Engineer: The target is a Rikenellaceae membrane lipoprotein lipid attachment site-containing protein, possibly one domain of it: MKKLTLILLAVFALTACRNNQNASDSNECNPSPSKVECKAEGTKFTVKTECPSYFVGTTIWEEVTEENPTGKATPIYYTVNQVDSKTFEVTIKPFTGSKQLYLIFGVDDNANAGVVNVRCTQ

The starting binder is a nanobody: QVQLQESGGGLVQAGGSLRLSCAVSGIIFSESTIYWYRQAPGKQRELVAIIFSGGGTAYADSAKGRFTISRDNTKNTVYLQMDNLKPEDTAVYYCNAEFGGRDYWGQGTQVTVSS

Computed backbone of the complex, before any changes:
Amino acid sequence: MKKLTLILLAVFALTACRNNQNASDSNECNPSPSKVECKAEGTKFTVKTECPSYFVGTTIWEEVTEENPTGKATPIYYTVNQVDSKTFEVTIKPFTGSKQLYLIFGVDDNANAGVVNVRCTQ
Amino acid sequence: QVQLQESGGGLVQAGGSLRLSCAVSGIIFSESTIYWYRQAPGKQRELVAIIFSGGGTAYADSAKGRFTISRDNTKNTVYLQMDNLKPEDTAVYYCNAEFGGRDYWGQGTQVTVSS
Repeated sequence: MKKLTLILLAVFALTACRNNQNASDSNECNPSPSKVECKAEGTKFTVKTECPSYFVGTTIWEEVTEENPTGKATPIYYTVNQVDSKTFEVTIKPFTGSKQLYLIFGVDDNANAGVVNVRCTQ
Repeated sequence: QVQLQESGGGLVQAGGSLRLSCAVSGIIFSESTIYWYRQAPGKQRELVAIIFSGGGTAYADSAKGRFTISRDNTKNTVYLQMDNLKPEDTAVYYCNAEFGGRDYWGQGTQVTVSS
């Protein structure tokens, strides 16, 4: 399985930031940072979202090469610990290969999710 | 048999628009999460957009403000509206359905944006 997404829908009832806004508004709950560089020894960083949110999961890709023509990712292990309603501590454990991770953070009833692009290089 | 079929790709001038479709059969579509990915020649496949079973969405930075993902559960179809297209958006676009802990892929549709 290429995705190491844990479909842990630990549904915490978070209040959406955009509960009073109409659908035409650009009311995204963006994570910051939106891009992170990660080296093979691993990385720890903090993600803050613009509104109360939860970690949805991840998708992971590896570089397409002659030896890996489908881009199937070798295992990479990570943790996401929610510190408060808008703050997440992310740890990427040591890994091999060059990988592209997308960490997905969702919001309440609209589930307007933000994506953190984690570029993992050797 | 689970099948995903992308359509709507083609050649378009920069600044133009395209609407991609992904028709899905063989799963309970309303309970699936659908992704759009793209892969340009010589590059890694990258996430473009997500639509969850409940209708919530997420976008990669490259798509925000220009692309809109939507779903129609009565037609078992996901759409990607792509506006203000740039040459950098040239790629094969793939839909991917996540259902029951499994991933299902379409064959992809070519999008070519000329300057």

Where does it sit?

Analyst: Across target strands carrying Thr59, Trp61, Tyr102, Ile104, Ala113 and Val115, and their neighbouring loops. The binder's framework covers target Trp61, Tyr102 and Val115, while its CDR2 loop meets target Ile104 and Ala113. Numbering is sequential along each chain, without an antibody scheme. All structures and binding changes here are computed predictions, not measurements.

Engineer: How does I50P+Y59V+D103S compare with the starting design?

Analyst: It probably underperforms. Binder Ile50 originally rests against target Ile104, Tyr59 grazes target Ala113 and Val115, and Asp103 forms a salt bridge with target Lys3. The variant has no reliable placement. Proline may distort the backbone, and serine removes the charge, but their effects can't be separated. The start remains the working design.

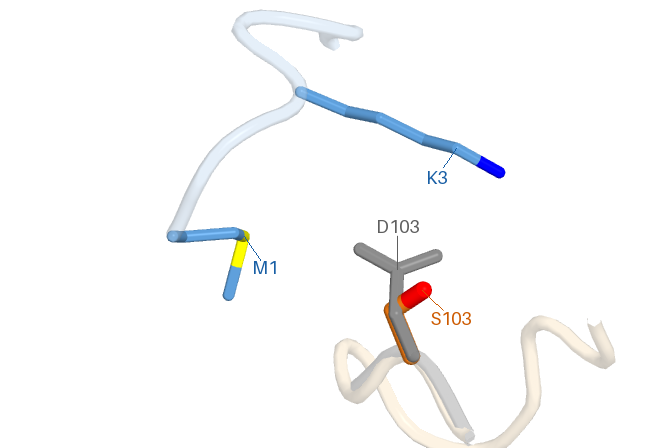
D103S overlaid on the earlier pose near target Met1 and Lys3, with the old side chain gray, the new one orange and target residues blue. These views use one predicted model apiece and draw its polar contacts as dashes; the text counts only contacts that most of the models share.

Engineer: Is T57Y likely to harm binding?

Analyst: No, it is predicted to be about neutral. Binder Thr57's backbone hydrogen bond with target Ala113 gives way to tyrosine packing against target Ala111, and binder Gln44 gains a bond to target Val64's backbone. These changes may offset each other. Threonine stays.

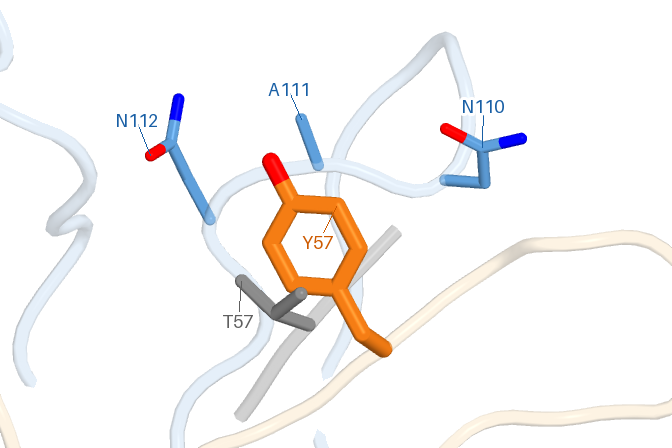
T57Y with target Asn110, Ala111 and Asn112.

Engineer: With E98N+R102V, would binding suffer?

Analyst: No, predicted binding improves greatly. In CDR3, Glu98 only brushes target Ile7 and Arg102 has no lasting contact; neither replacement holds one. The binder shifts, however, and its Arg45 gains a hydrogen bond to target Thr70's backbone. Removing the charges may let CDR3 settle differently. Both substitutions enter the working design.

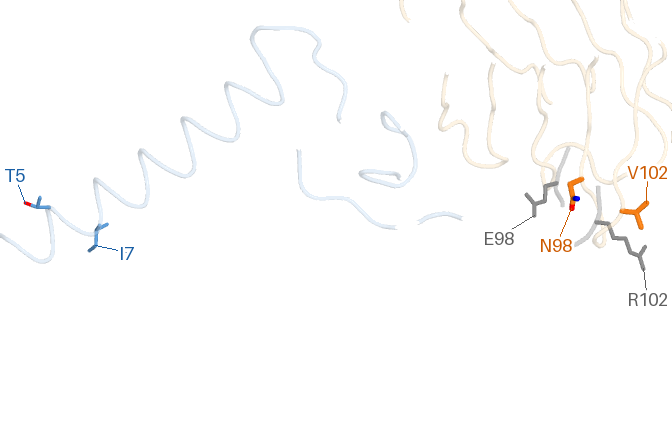
E98N+R102V with target Thr5 and Ile7.

Engineer: Does N96V make the binder stickier?

Analyst: No, it is modelled as far less sticky. Binder Asn96, at the base of CDR3, lightly touches target Trp61, and with valine the complex can't be placed reliably. So light a contact hardly explains the drop; asparagine's polar group may support the loop.

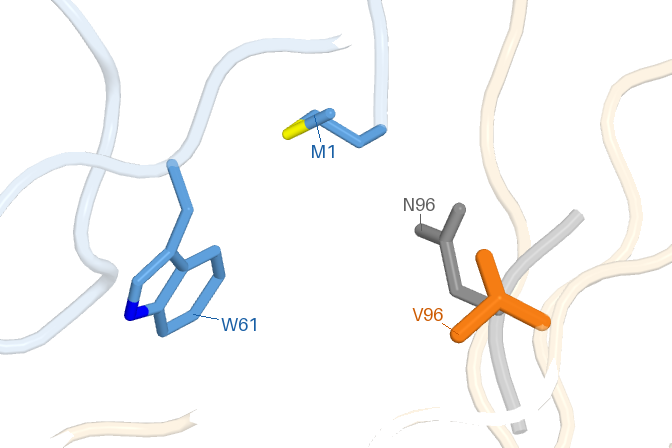
N96V with target Met1 and Trp61.

Engineer: Is Y35F+A58G+Y59L a gain, a loss or neutral?

Analyst: A large predicted loss. Binder Tyr35 in CDR1 skims target Thr59, Ala58 sits against target Ala113, and Tyr59 grazes target Ala113 and Val115. The variant's position is uncertain. The missing hydroxyl, a looser backbone or the lost aromatic ring could each contribute.

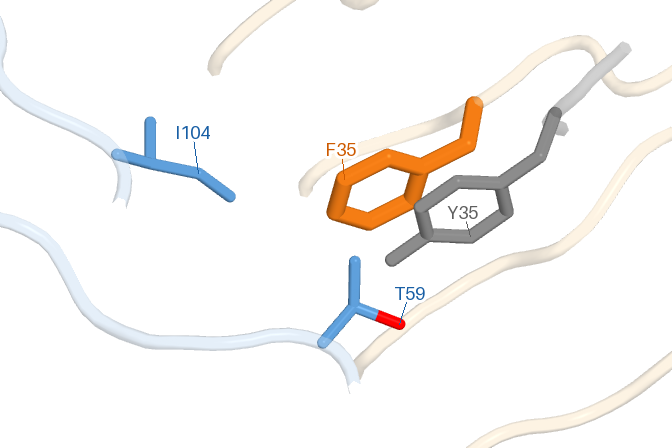
Y35F with target Thr59 and Ile104.

Engineer: What is the expected outcome of I34M+S53K+G100D?

Analyst: Improved binding, in the prediction. These positions, one in each CDR, have no stable target contact before or after. The binder repositions, but the contacts don't explain the gain. All three are carried forward.

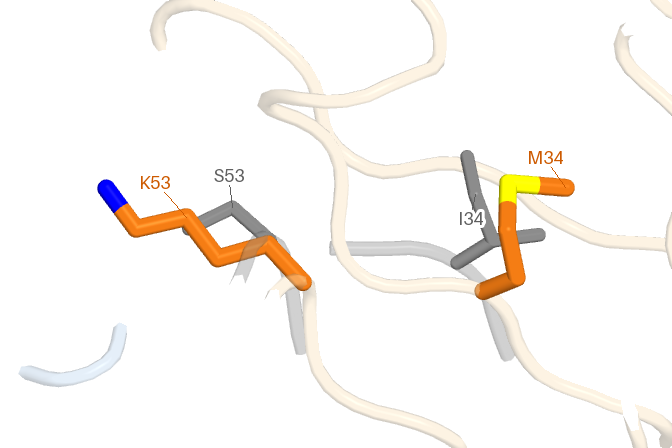
The binder substitutions S53K and I34M.

Engineer: How does I50V compare with the working design?

Analyst: It probably underperforms by a wide margin. Binder Ile50 packs against target Ile104, whereas valine, one carbon shorter, scarcely reaches it. The binder moves, gaining hydrogen bonds from Tyr37 to target Thr59 and from Arg45's backbone to target Tyr102. These apparently can't replace the hydrophobic fit.

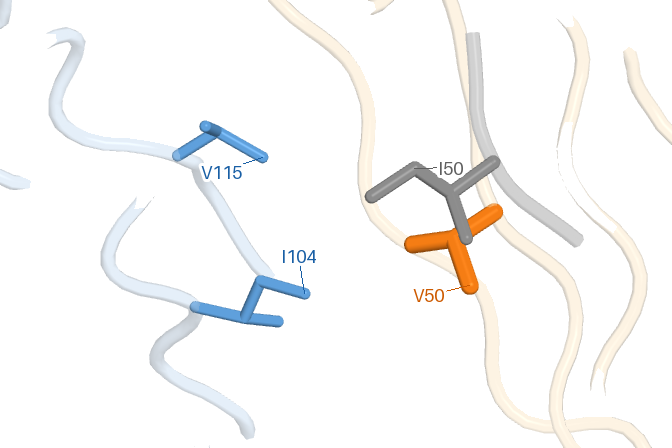
I50V with target Ile104 and Val115.

Engineer: Is Y35W+F52Y likely to be harmful?

Analyst: Yes, it is predicted to be very harmful. Binder Trp35 presses against target Thr59 and Ile104, making more contact than tyrosine does. But the pose changes, and binder Phe52's packing against target Val56 and Ile104 fades to a light touch on those and Ala111. Extra bulk at one position may displace its neighbour.

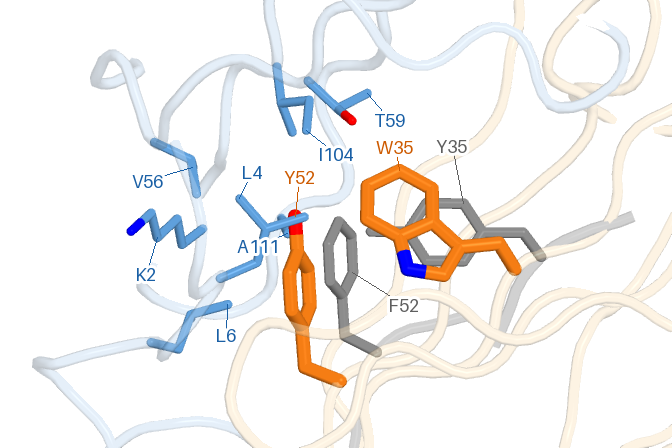
Y35W+F52Y with nearby target residues, including Val56, Thr59, Ile104 and Ala111.

Engineer: Would binding suffer with F99L?

Analyst: No, it is expected to improve. Neither phenylalanine nor leucine at this CDR3 position keeps contact with the target, so the benefit may be indirect, perhaps through loop shape. Leu99 joins the working design.

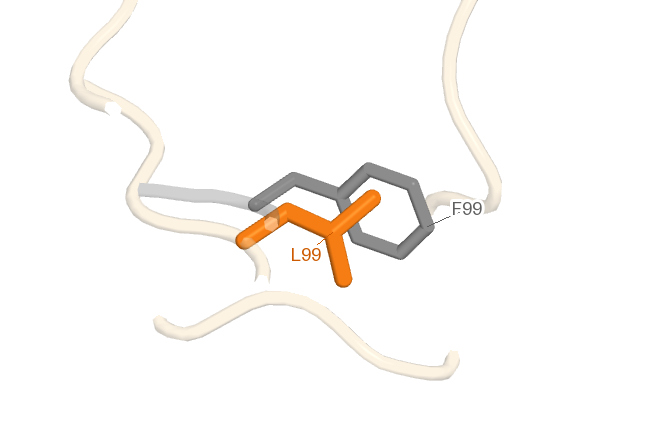
The binder substitution F99L.

Engineer: Does G54W+T57I make it stickier?

Analyst: No, much less sticky in the model. Binder Gly54 brushes target Asp109 and Asn110, while tryptophan lies against Asn110. Binder Ile57 keeps the backbone bond to target Ala113 and adds one to Asn110. Meanwhile the binder shifts, and its Phe52, which now rests on target Ala113 in the working design, moves to target Val56 and Ile104. The added contacts may come at the expense of overall fit.

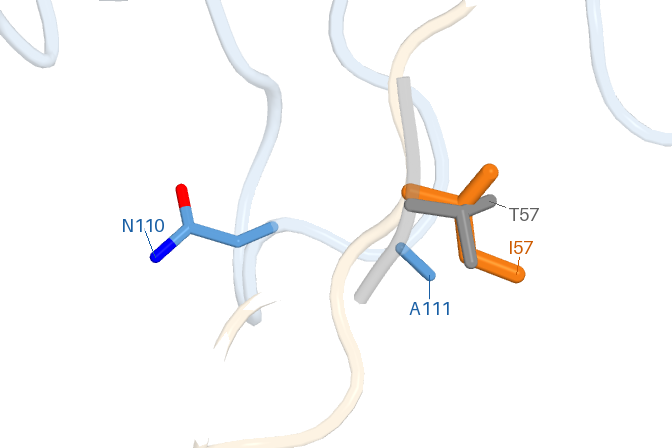
T57I with target Asn110 and Ala111.

Engineer: How would you label I50Y+Y59W: gain, loss or neutral?

Analyst: A large computed loss. Binder Ile50 fits against target Ile104, and Tyr59 just reaches target Glu28 and Val115. With both enlarged, no dependable arrangement emerges, possibly because the rings crowd the target's strands.

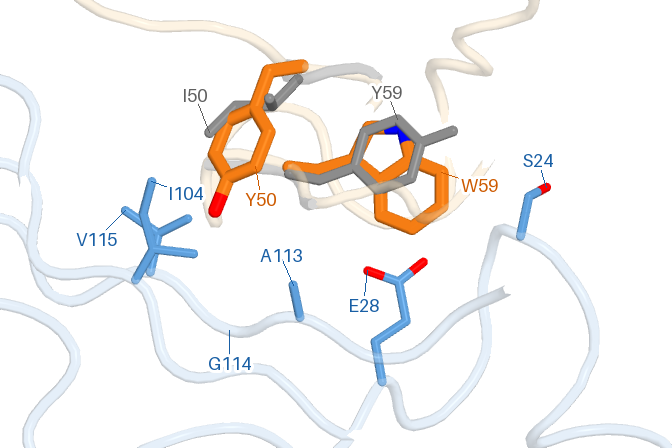
I50Y+Y59W overlaid on the earlier pose, with target residues including Glu28, Ile104, Ala113 and Val115.

Engineer: What is expected from F52Y alone?

Analyst: Sharply diminished binding is predicted. Binder Phe52 packs against target Ala113, but tyrosine only grazes target Val56 and Ile104. In the shifted complex, binder Tyr59 gains a backbone bond with target Ala113, while binder Asp61 still touches target Ser34 but loses its hydrogen bond. The added hydroxyl seems poorly suited to this nonpolar patch.

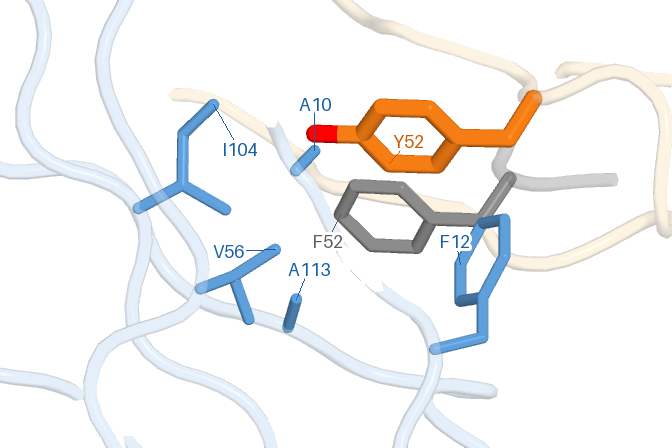
F52Y with target Ala10, Phe12, Val56, Ile104 and Ala113.

Engineer: How does Y35N+G56I+A58L fare against the working design?

Analyst: It probably falls far short. Binder Tyr35 skims target Thr59, Gly56 bonds backbone to backbone with target Asp109, and Ala58 meets target Ala113. The variant has no trustworthy pose. Bulkier residues may block CDR2's close approach, though this step isolates none of them.

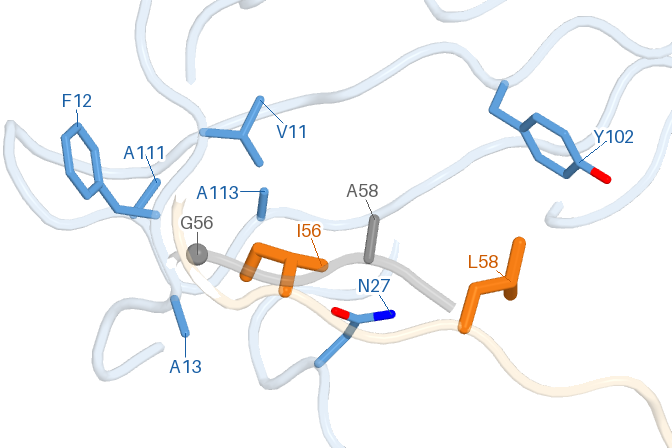
G56I+A58L with target residues including Tyr102, Ala111 and Ala113.

Engineer: Is E31G+L99V likely to hurt?

Analyst: Yes, the predicted harm is large. Neither position, in CDR1 and CDR3 respectively, holds a target contact before or after. Elsewhere, binder Phe52 gains packing against target Val56, and binder Arg45 loses its bond to target Thr70's backbone. Either substitution might act through loop shape.

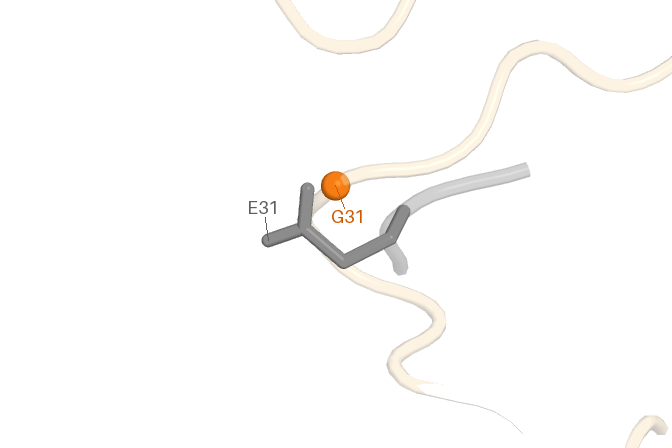
The binder substitution E31G.

Engineer: If I50Y were made alone, would binding suffer?

Analyst: Yes, predicted binding suffers badly. Binder Ile50's fit against target Ile104 gives way to an uncertain placement. Since the smaller valine also fares poorly, this spot appears to need isoleucine's particular size and shape.

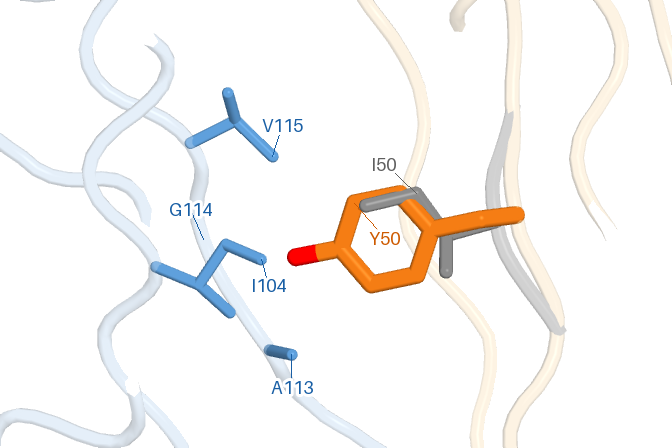
I50Y overlaid on the earlier pose, with target Ile104, Ala113, Gly114 and Val115.

Engineer: Is the binder stickier with Y35S+G54K+G56Y?

Analyst: No, it is expected to be far less sticky. Binder Tyr35 lightly meets target Thr59, Gly54 brushes target Asp109 and Asn110, and Gly56 bonds to that aspartate's backbone. The variant can't be positioned with confidence. The glycines may permit a turn that larger residues strain, although losing the tyrosine ring could also matter.

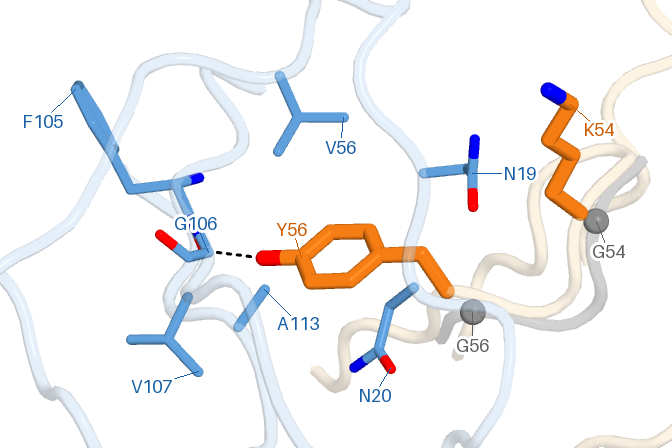
G54K+G56Y with target residues including Val56, Phe105, Gly106, Val107 and Ala113.

Engineer: Gain, loss or neutral for Y35T+F52W+T57F?

Analyst: A large loss in the prediction. Binder Tyr35 grazes target Thr59, while Phe52's ring and Thr57's backbone both engage target Ala113. No convincing complex emerges after the change. Tyrosine is tolerated at binder position 57 in an earlier design, so the other substitutions are more suspect, but that is an inference.

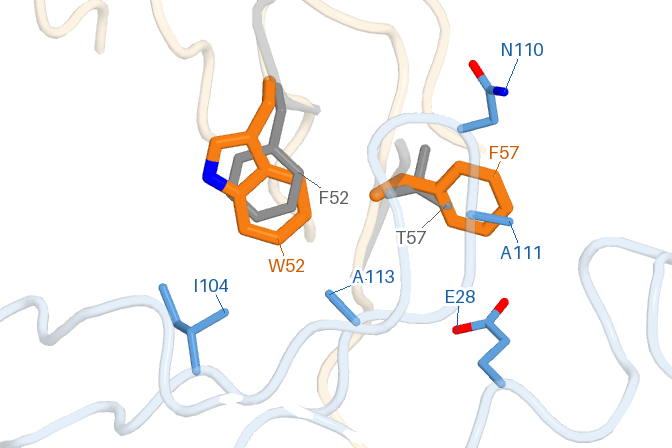
F52W+T57F overlaid on the earlier pose, with target Glu28, Ile104, Asn110, Ala111 and Ala113.

Engineer: Which design is best overall?

Analyst: The one carrying I34M+S53K+E98N+F99L+G100D+R102V. It is predicted to bind far better than the start, with a confidently modelled interface. Its sequence is: QVQLQESGGGLVQAGGSLRLSCAVSGIIFSESTMYWYRQAPGKQRELVAIIFKGGGTAYADSAKGRFTISRDNTKNTVYLQMDNLKPEDTAVYYCNANLDGVDYWGQGTQVTVSS

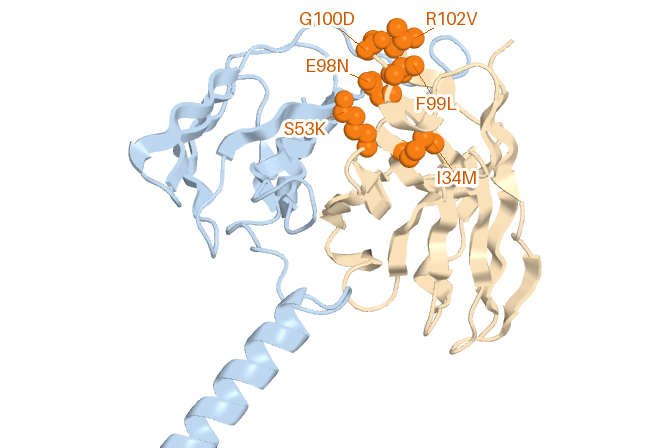
The final complex, with the target pale blue, the binder pale orange and side chains that differ from the start as orange spheres.

Engineer: What does this target want from a binder?

Analyst: The predictions favor closely fitted hydrophobic packing bordered by hydrogen bonds. Binder Tyr37, Asp103 and Trp105 gather around target Trp61, and binder Leu47 covers target Tyr102 and Val115. The binder's polar Arg45, Asp61 and Lys64 bond to target Thr70, Ser34 and Asn30 respectively. Those roles rest on modelled contacts, since no step isolates them.

In CDR2, the predictions favor isoleucine at 50 against target Ile104 and phenylalanine at 52 against target Ala113. Binder Gly56 and Thr57 supply backbone bonds to target Asp109 and Ala113, with a small Ala58 alongside. Avoid valine or tyrosine at binder position 50, tyrosine at 52 and valine at 96. Replacing binder Tyr35 or Tyr59, or enlarging Gly54, Gly56 or Ala58, also looks risky, though that evidence comes from combined substitutions. The predicted gains come from loop positions with little or no target contact, mostly in CDR3, so the favored approach is to preserve the contacting core and vary the loops around it.